# Substitutions in a minibinder against an ArsC family protein

The target was an ArsC family protein from Leptonema illini.

Target sequence: MGIRLYGYRKCGTSNKAEKLFKDAGLDYEFVDITEKAPTVAFLKKVLKQAVNPDGSRSIPLAKLANPSSTTYRELNMKEKLATLKEDELLALLASHSKMIKRPVVTDGERFTVGLNEELFEKIWIKA

Starting binder sequence: SFLDILRELNWTEQDFRNFMMDLRDDYIDLIEGSSSEQEIERLRREYRELRREKERQYREYLQ

All structures and binding outcomes described here were computed predictions, and none was measured in an experiment.

1. For Q14E, L23F and D29E together, the model expected binding to rise above that of the starting design. All lay in binder helix 2. Glu29 kept the hydrogen bond to target Tyr8 and the salt bridge to target Lys98, and its longer side chain lay against target Tyr8 and Lys10 in place of a Lys10 salt bridge. Phe23 rested on target Ser68, which leucine had only grazed. Glu14 retained the glutamine's contacts despite approaching the like charge of target Glu117. Closer packing may have helped, but no substitution was isolated. This variant became the template.

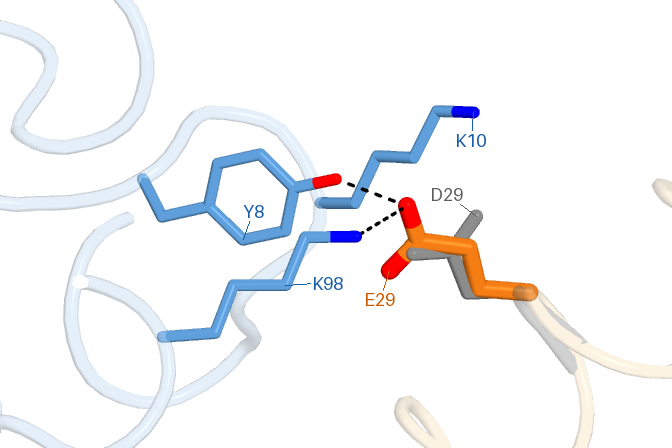
D29E beside target Tyr8, Lys10 and Lys98, with the old side chain gray, the new one orange and target residues blue. Only one of the repeated predictions is pictured each time, with dashes for its possible hydrogen bonds; the discussion ignores those that don't recur across predictions.

2. Carrying F19H, M21E and L43Y, the binder was predicted to bind less readily than the template. In helix 2, His19 stayed against target Pro67 and Ser68 and added hydrogen bonding to the serine. Glu21 gave up methionine's contact with target Thr13 and paired with target Lys16. Position 43, in helix 3, had no lasting contact either way. The new polar interactions apparently did not repay the loss of hydrophobic side chains.

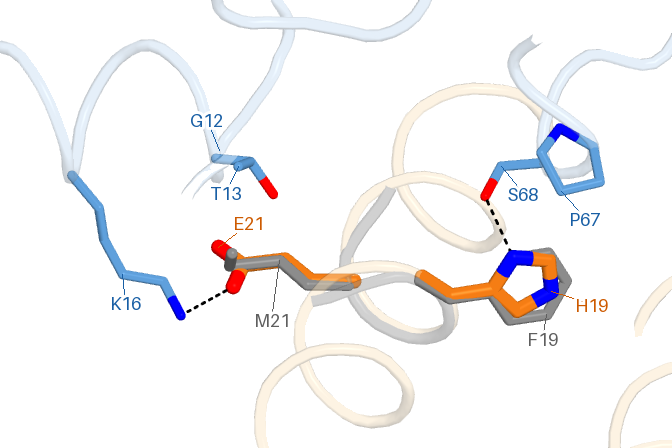
F19H and M21E with target Gly12, Thr13, Lys16, Pro67 and Ser68.

3. Benchmarked against the template, the variant with D22N, L30I and E46A ranked far lower for predicted binding. It could not be placed reliably on the target, so its contacts were unknown. In the template, Asp22 of helix 2 hydrogen-bonded to the backbone and side chain of target Thr13, whereas binder Leu30 and Glu46 were peripheral. Loss of the aspartate was thus a plausible but unproven cause.

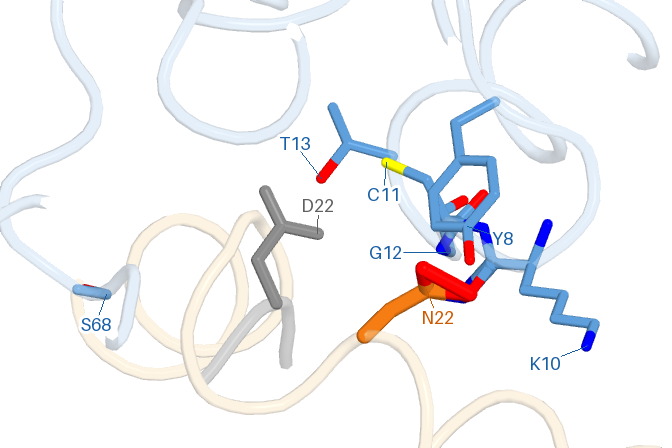
D22N near target Cys11, Gly12, Thr13 and Ser68.

4. The binder with K54Y was predicted to outbind the template. Lys54, in helix 3, had made no persistent contact, whereas Tyr54 hydrogen-bonded to target Arg73, and binder Leu50 settled against the same arginine. A neutral ring with a hydroxyl probably suited this positive residue better than lysine did. The substitution was carried forward.

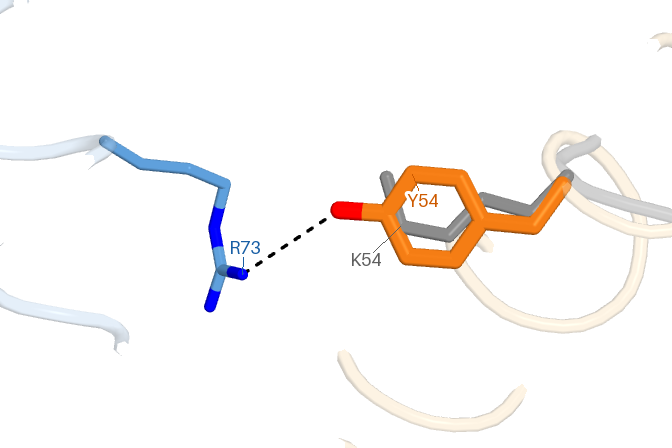
K54Y with target Arg73.

5. Set against the template, the variant with L9W and L50A bound more weakly in the model. Trp9, in helix 1, extended leucine's contact with target Ala62 and Lys63 to Pro60, but binder Ile5 and Glu8 lost their hold on target Lys78. Ala50 no longer reached target Arg73. Either the bulky ring or the shortened side chain could have been responsible.

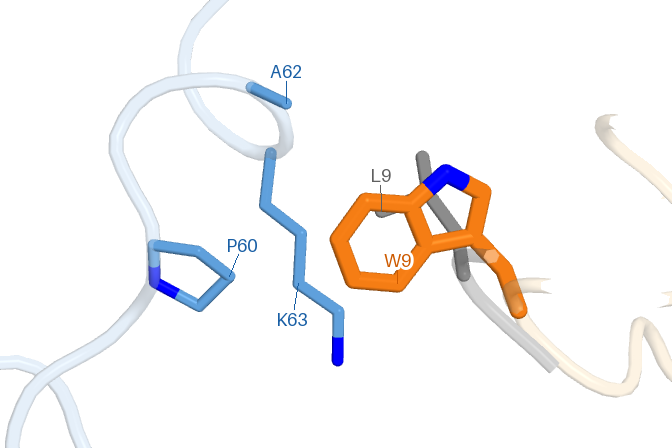
L9W beside target Pro60, Ala62 and Lys63.

6. Introducing E14K and M21A lowered predicted binding sharply. Lys14 formed a salt bridge with target Glu117, but lost the hydrogen bond to its backbone and approached the like charge of target Lys16. Ala21 gave up methionine's packing against target Gly12 and Thr13. Hydrogen bonds from binder Asn18 to target Lys16 and from binder Asp22 to the target Thr13 backbone also disappeared. The new charge pair seemed insufficient to offset this loosening of helix 2.

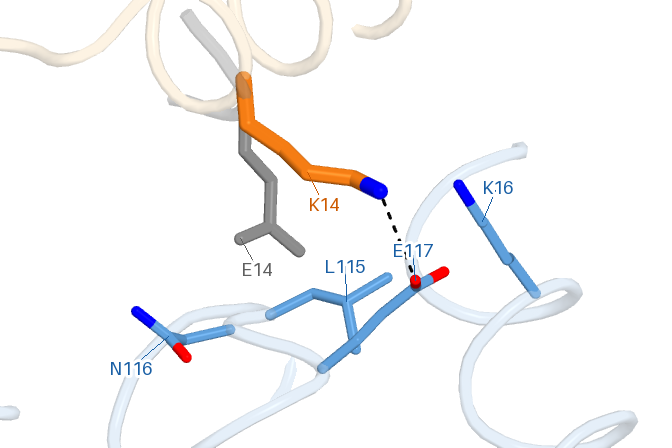
E14K among target Lys16, Leu115, Asn116 and Glu117.

7. For I5T, the model expected binding to fall. Ile5, in helix 1, had lain against target Lys78, which the smaller, polar threonine hardly reached. Lysine has a long hydrocarbon stem beneath its charge, and covering that stem was probably part of the isoleucine's value.

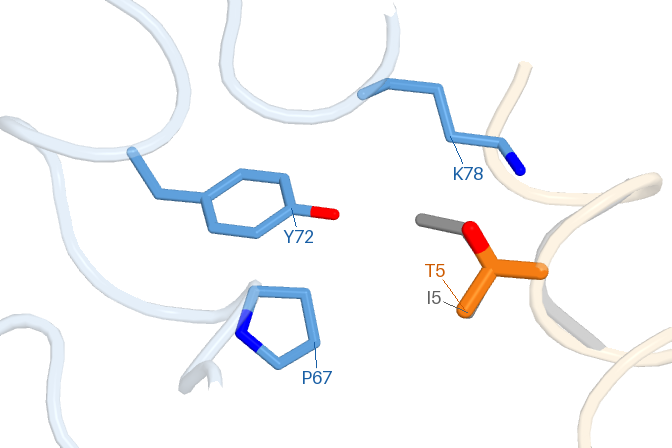
I5T with target Pro67, Tyr72 and Lys78.

8. With E8S, F19Y and F23M, the binder was predicted to bind far less readily, and no dependable arrangement of the complex emerged. In the template, Glu8 paired with target Lys78, Phe19 covered target Pro67 and Ser68, and Phe23 made only glancing contact. Removing the charge or adding a hydroxyl to a packed ring could each have been costly, but the effects could not be separated.

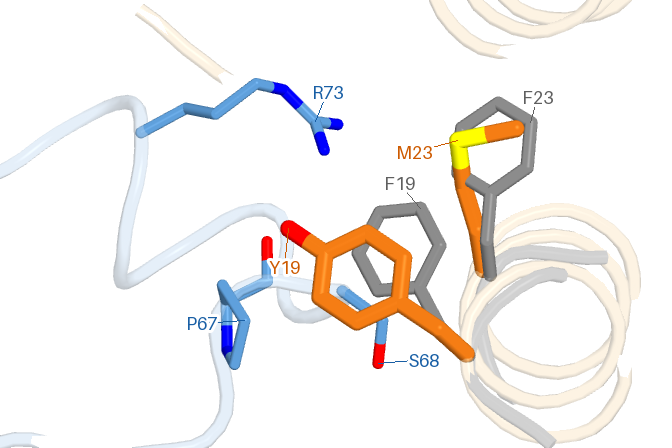
F19Y and F23M, superimposed on the earlier design's pose, with target Pro67, Ser68 and Arg73.

9. Compared with the template, the variant with D22S and F23Y ranked far lower for predicted binding. Its position on the target was too uncertain to assign contacts. Serine lacked the charge and reach with which Asp22 had engaged target Thr13, which again suggested that the aspartate mattered, although a cost from Tyr23 could not be excluded.

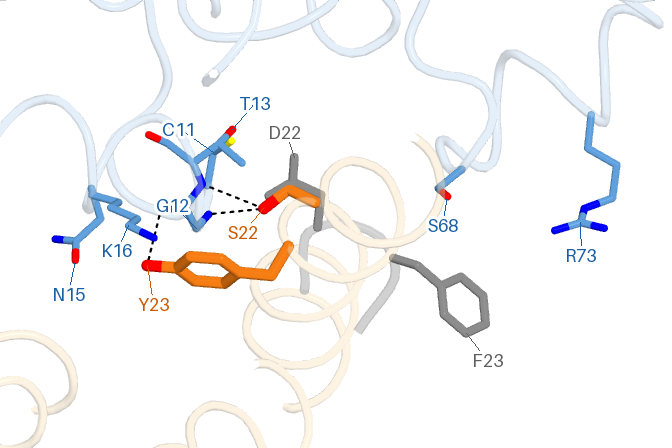
D22S and F23Y near target Gly12, Thr13, Ser68 and Arg73.

10. The binder with W11Y and D26E was predicted to outbind the template. In helix 2, Glu26 kept aspartate's hydrogen bonds to the backbone and side chain of target Thr70 and, being longer, also leaned against that residue. Tyr11, in a binder loop, only brushed target Pro67 and Lys101, whereas tryptophan had rested on the proline. Binder Leu50 lost contact with target Arg73, and binder Glu29 lost a salt bridge it had by then formed with target Lys10. The closer fit at Thr70 may have outweighed these losses, though neither substitution was tested alone. Both entered the template.

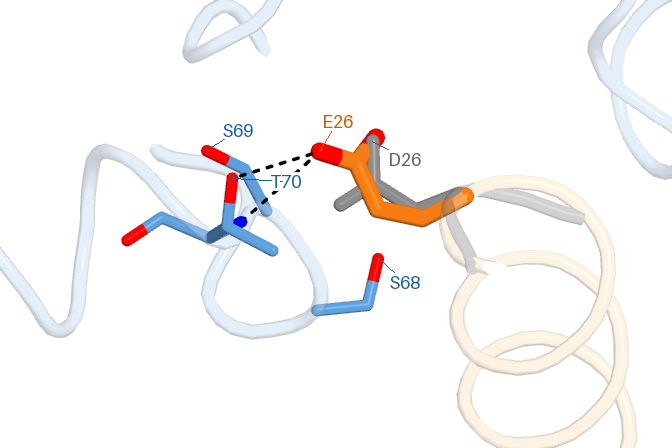
D26E beside target Ser68, Ser69 and Thr70.

11. The L30Y variant and the template bound about equally in the model. Leu30, in helix 2, had scarcely met target Thr70, whereas Tyr30 lay against it and formed a hydrogen bond. Binder Glu26 also gained contact with target Ser69. These added contacts did not explain the unchanged outcome, and the template kept leucine.

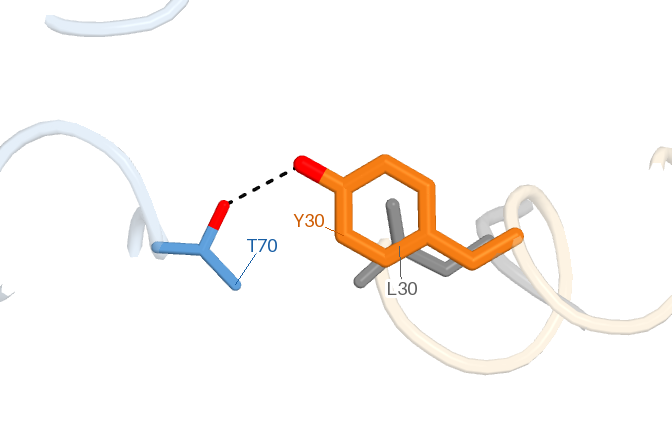
L30Y with target Thr70.

12. Introducing I5L, E26R and L30N greatly lowered predicted binding. Leu5 kept contact with target Pro67 but lost target Tyr72 and Lys78. Arg26 still hydrogen-bonded to target Thr70 but brought a positive charge close to target Arg73, and binder Tyr27 disengaged from both residues. Asn30 remained marginal, while binder Asp22 lost its bond to the target Thr13 backbone. Charge repulsion and a poorer fit in helix 1 were both plausible contributors.

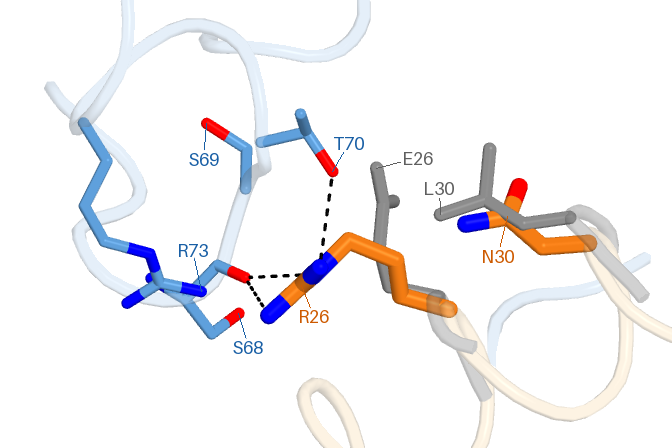
E26R and L30N with target Ser68, Ser69, Thr70 and Arg73.

13. For I5R, E14D and D15E, the model expected binding to fall steeply. Arg5 traded packing against target Tyr72 and Lys78 for hydrogen bonds to the backbone of target Ala62 and Ala65. The shorter Asp14 lost its hold on target Asn116 and Glu117 yet stayed near the latter's negative charge. Glu15 remained peripheral. Despite some gains elsewhere, hydrogen bonds from binder Asn18 to the target Leu115 backbone and from binder Tyr54 to target Arg73 were lost, suggesting a widely spread disturbance.

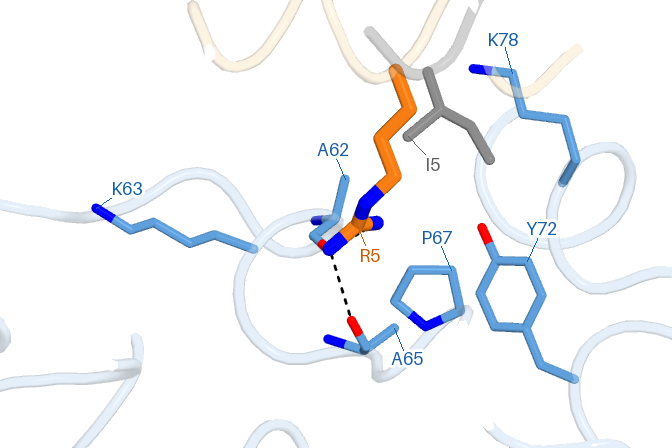
I5R among target Ala62, Ala65, Pro67, Tyr72 and Lys78.

14. Bearing Y11L and F19L, the binder was predicted to bind much less readily. Leu11 lost even the light contacts of tyrosine. Leu19 still met target Pro67, but a hydrogen bond through its backbone replaced the ring's packing against target Ser68. Binder Tyr54 also released target Arg73. Removing both aromatic rings may have left this target loop poorly covered.

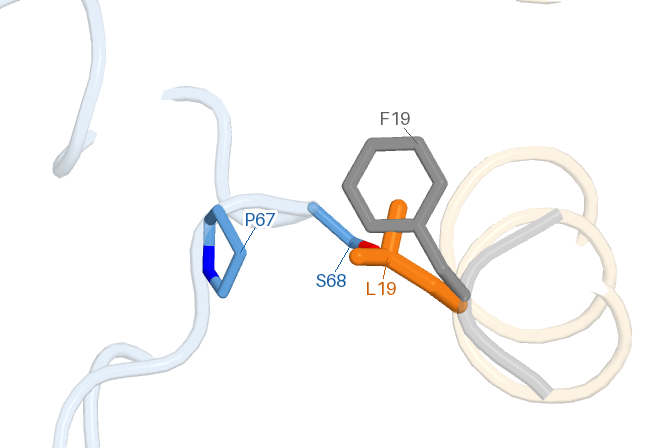
F19L beside target Pro67 and Ser68.

15. Benchmarked against the template, the variant with L9Y, F19S and M21N ranked far lower for predicted binding. Tyr9 gained contact with target Pro60, Ala62 and Lys63, but, as in the Trp9 variant, binder Glu8 lost its salt bridge to target Lys78. Ser19 replaced ring packing with hydrogen bonds to target Ser68 and Lys101, and Asn21 left target Gly12 and only skimmed target Lys16. As in variant 2, polar residues at binder positions 19 and 21 appeared to be poor replacements for hydrophobic ones.

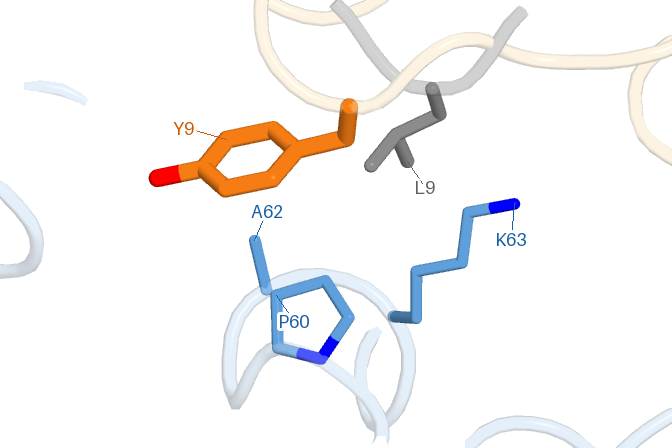
L9Y with target Pro60, Ala62 and Lys63.

16. The binder with D15Q and E29K was predicted to underperform the template by a wide margin, and the model found no reliable placement for it. Asp15 had only grazed target Leu115, whereas Glu29 had sat among target Tyr8, Lys10 and Lys98. A positive charge directed toward those lysines was the likelier cause, although it was not isolated.

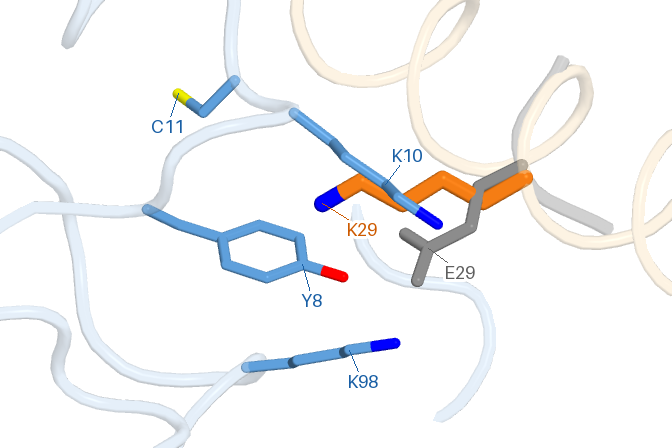
E29K, superimposed on the earlier design's pose, with target Tyr8, Lys10, Cys11 and Lys98.

17. Relative to the template, the I5Y variant bound more weakly in the model. Ile5 had fitted against target Pro67, Tyr72 and Lys78, but Tyr5 kept only the proline, and the salt bridge from binder Glu8 to target Lys78 was lost. Since smaller and larger replacements had each reduced predicted binding, this site appeared to favor the shape of isoleucine.

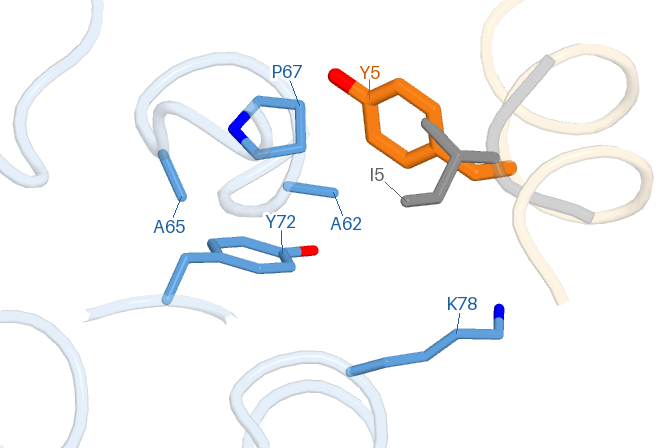
I5Y near target Pro67, Tyr72 and Lys78.

18. Introducing D22H lowered predicted binding. His22 lay against target Thr13 and hydrogen-bonded to its side chain, but lost the bond to its backbone. Gains at binder Glu26 and Glu29 did not compensate. This single substitution supported the inference from variants 3 and 9 that a compact carboxylate, a strong hydrogen-bond acceptor, suited the site.

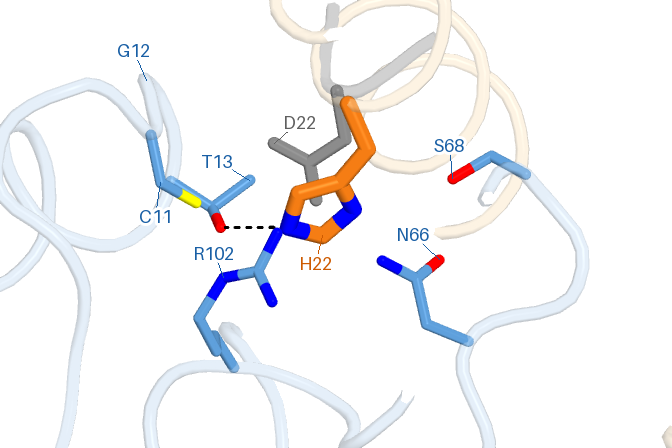
D22H among target Cys11, Gly12, Thr13, Asn66, Ser68 and Arg102.

19. For E29D, the model expected binding to hold about level. Asp29 kept the hydrogen bond to target Tyr8 and the salt bridge to target Lys98, exchanging packing against the tyrosine for a salt bridge to target Lys10. Either acid seemed adequate, which cautioned against crediting D29E alone for variant 1. The template kept glutamate.

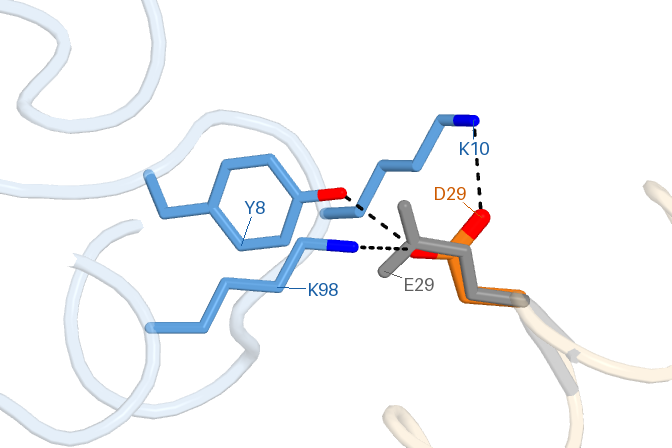
E29D beside target Tyr8, Lys10 and Lys98.

The best design was variant 10, which carried W11Y, Q14E, L23F, D26E, D29E and K54Y. It ranked far above the starting design for predicted binding, and its interface was modelled with confidence.

Final binder sequence: SFLDILRELNYTEEDFRNFMMDFRDEYIELIEGSSSEQEIERLRREYRELRREYERQYREYLQ

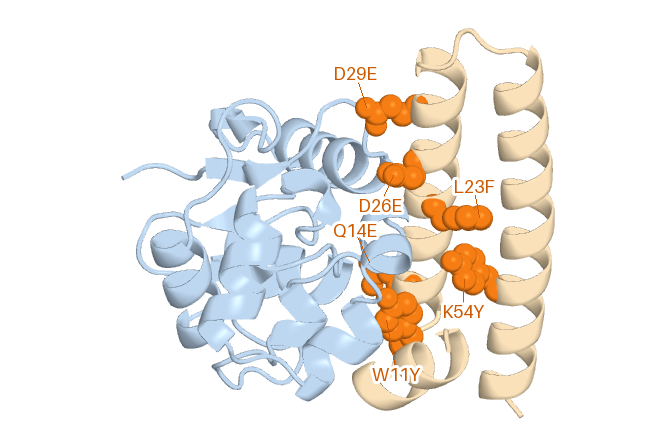
The final complex, with the target pale blue, the binder pale orange and side chains that differ from the start as orange spheres.

Overall, the predictions favored a binder whose helix 2 presented a row of acids: Asp22 at target Thr13, Glu26 at target Thr70, and either acid at position 29 toward target Tyr8, Lys10 and Lys98. Glu14 reached the backbone of target Glu117. Alongside these, they favored hydrophobic packing from Phe19 over target Pro67 and Ser68 and from Met21 against target Gly12 and Lys16. The evidence for binder positions 14, 19, 21 and 26 came only from combined substitutions, and the hydrogen-bonding binder residues Asn18, Asp25 and Tyr27 were never varied.

On the flanking helices, the predictions favored Ile5 and an intact Glu8 salt bridge at target Lys78, and Tyr54 at target Arg73, which also paired with binder Glu46. They disfavored replacing Ile5 or Asp22, along with variants that put positive charges at binder positions 14, 26 or 29, smaller or more polar residues at 19 and 21, or large rings at 9. Added hydrogen bonds generally did not improve predicted binding when existing packing was lost with them.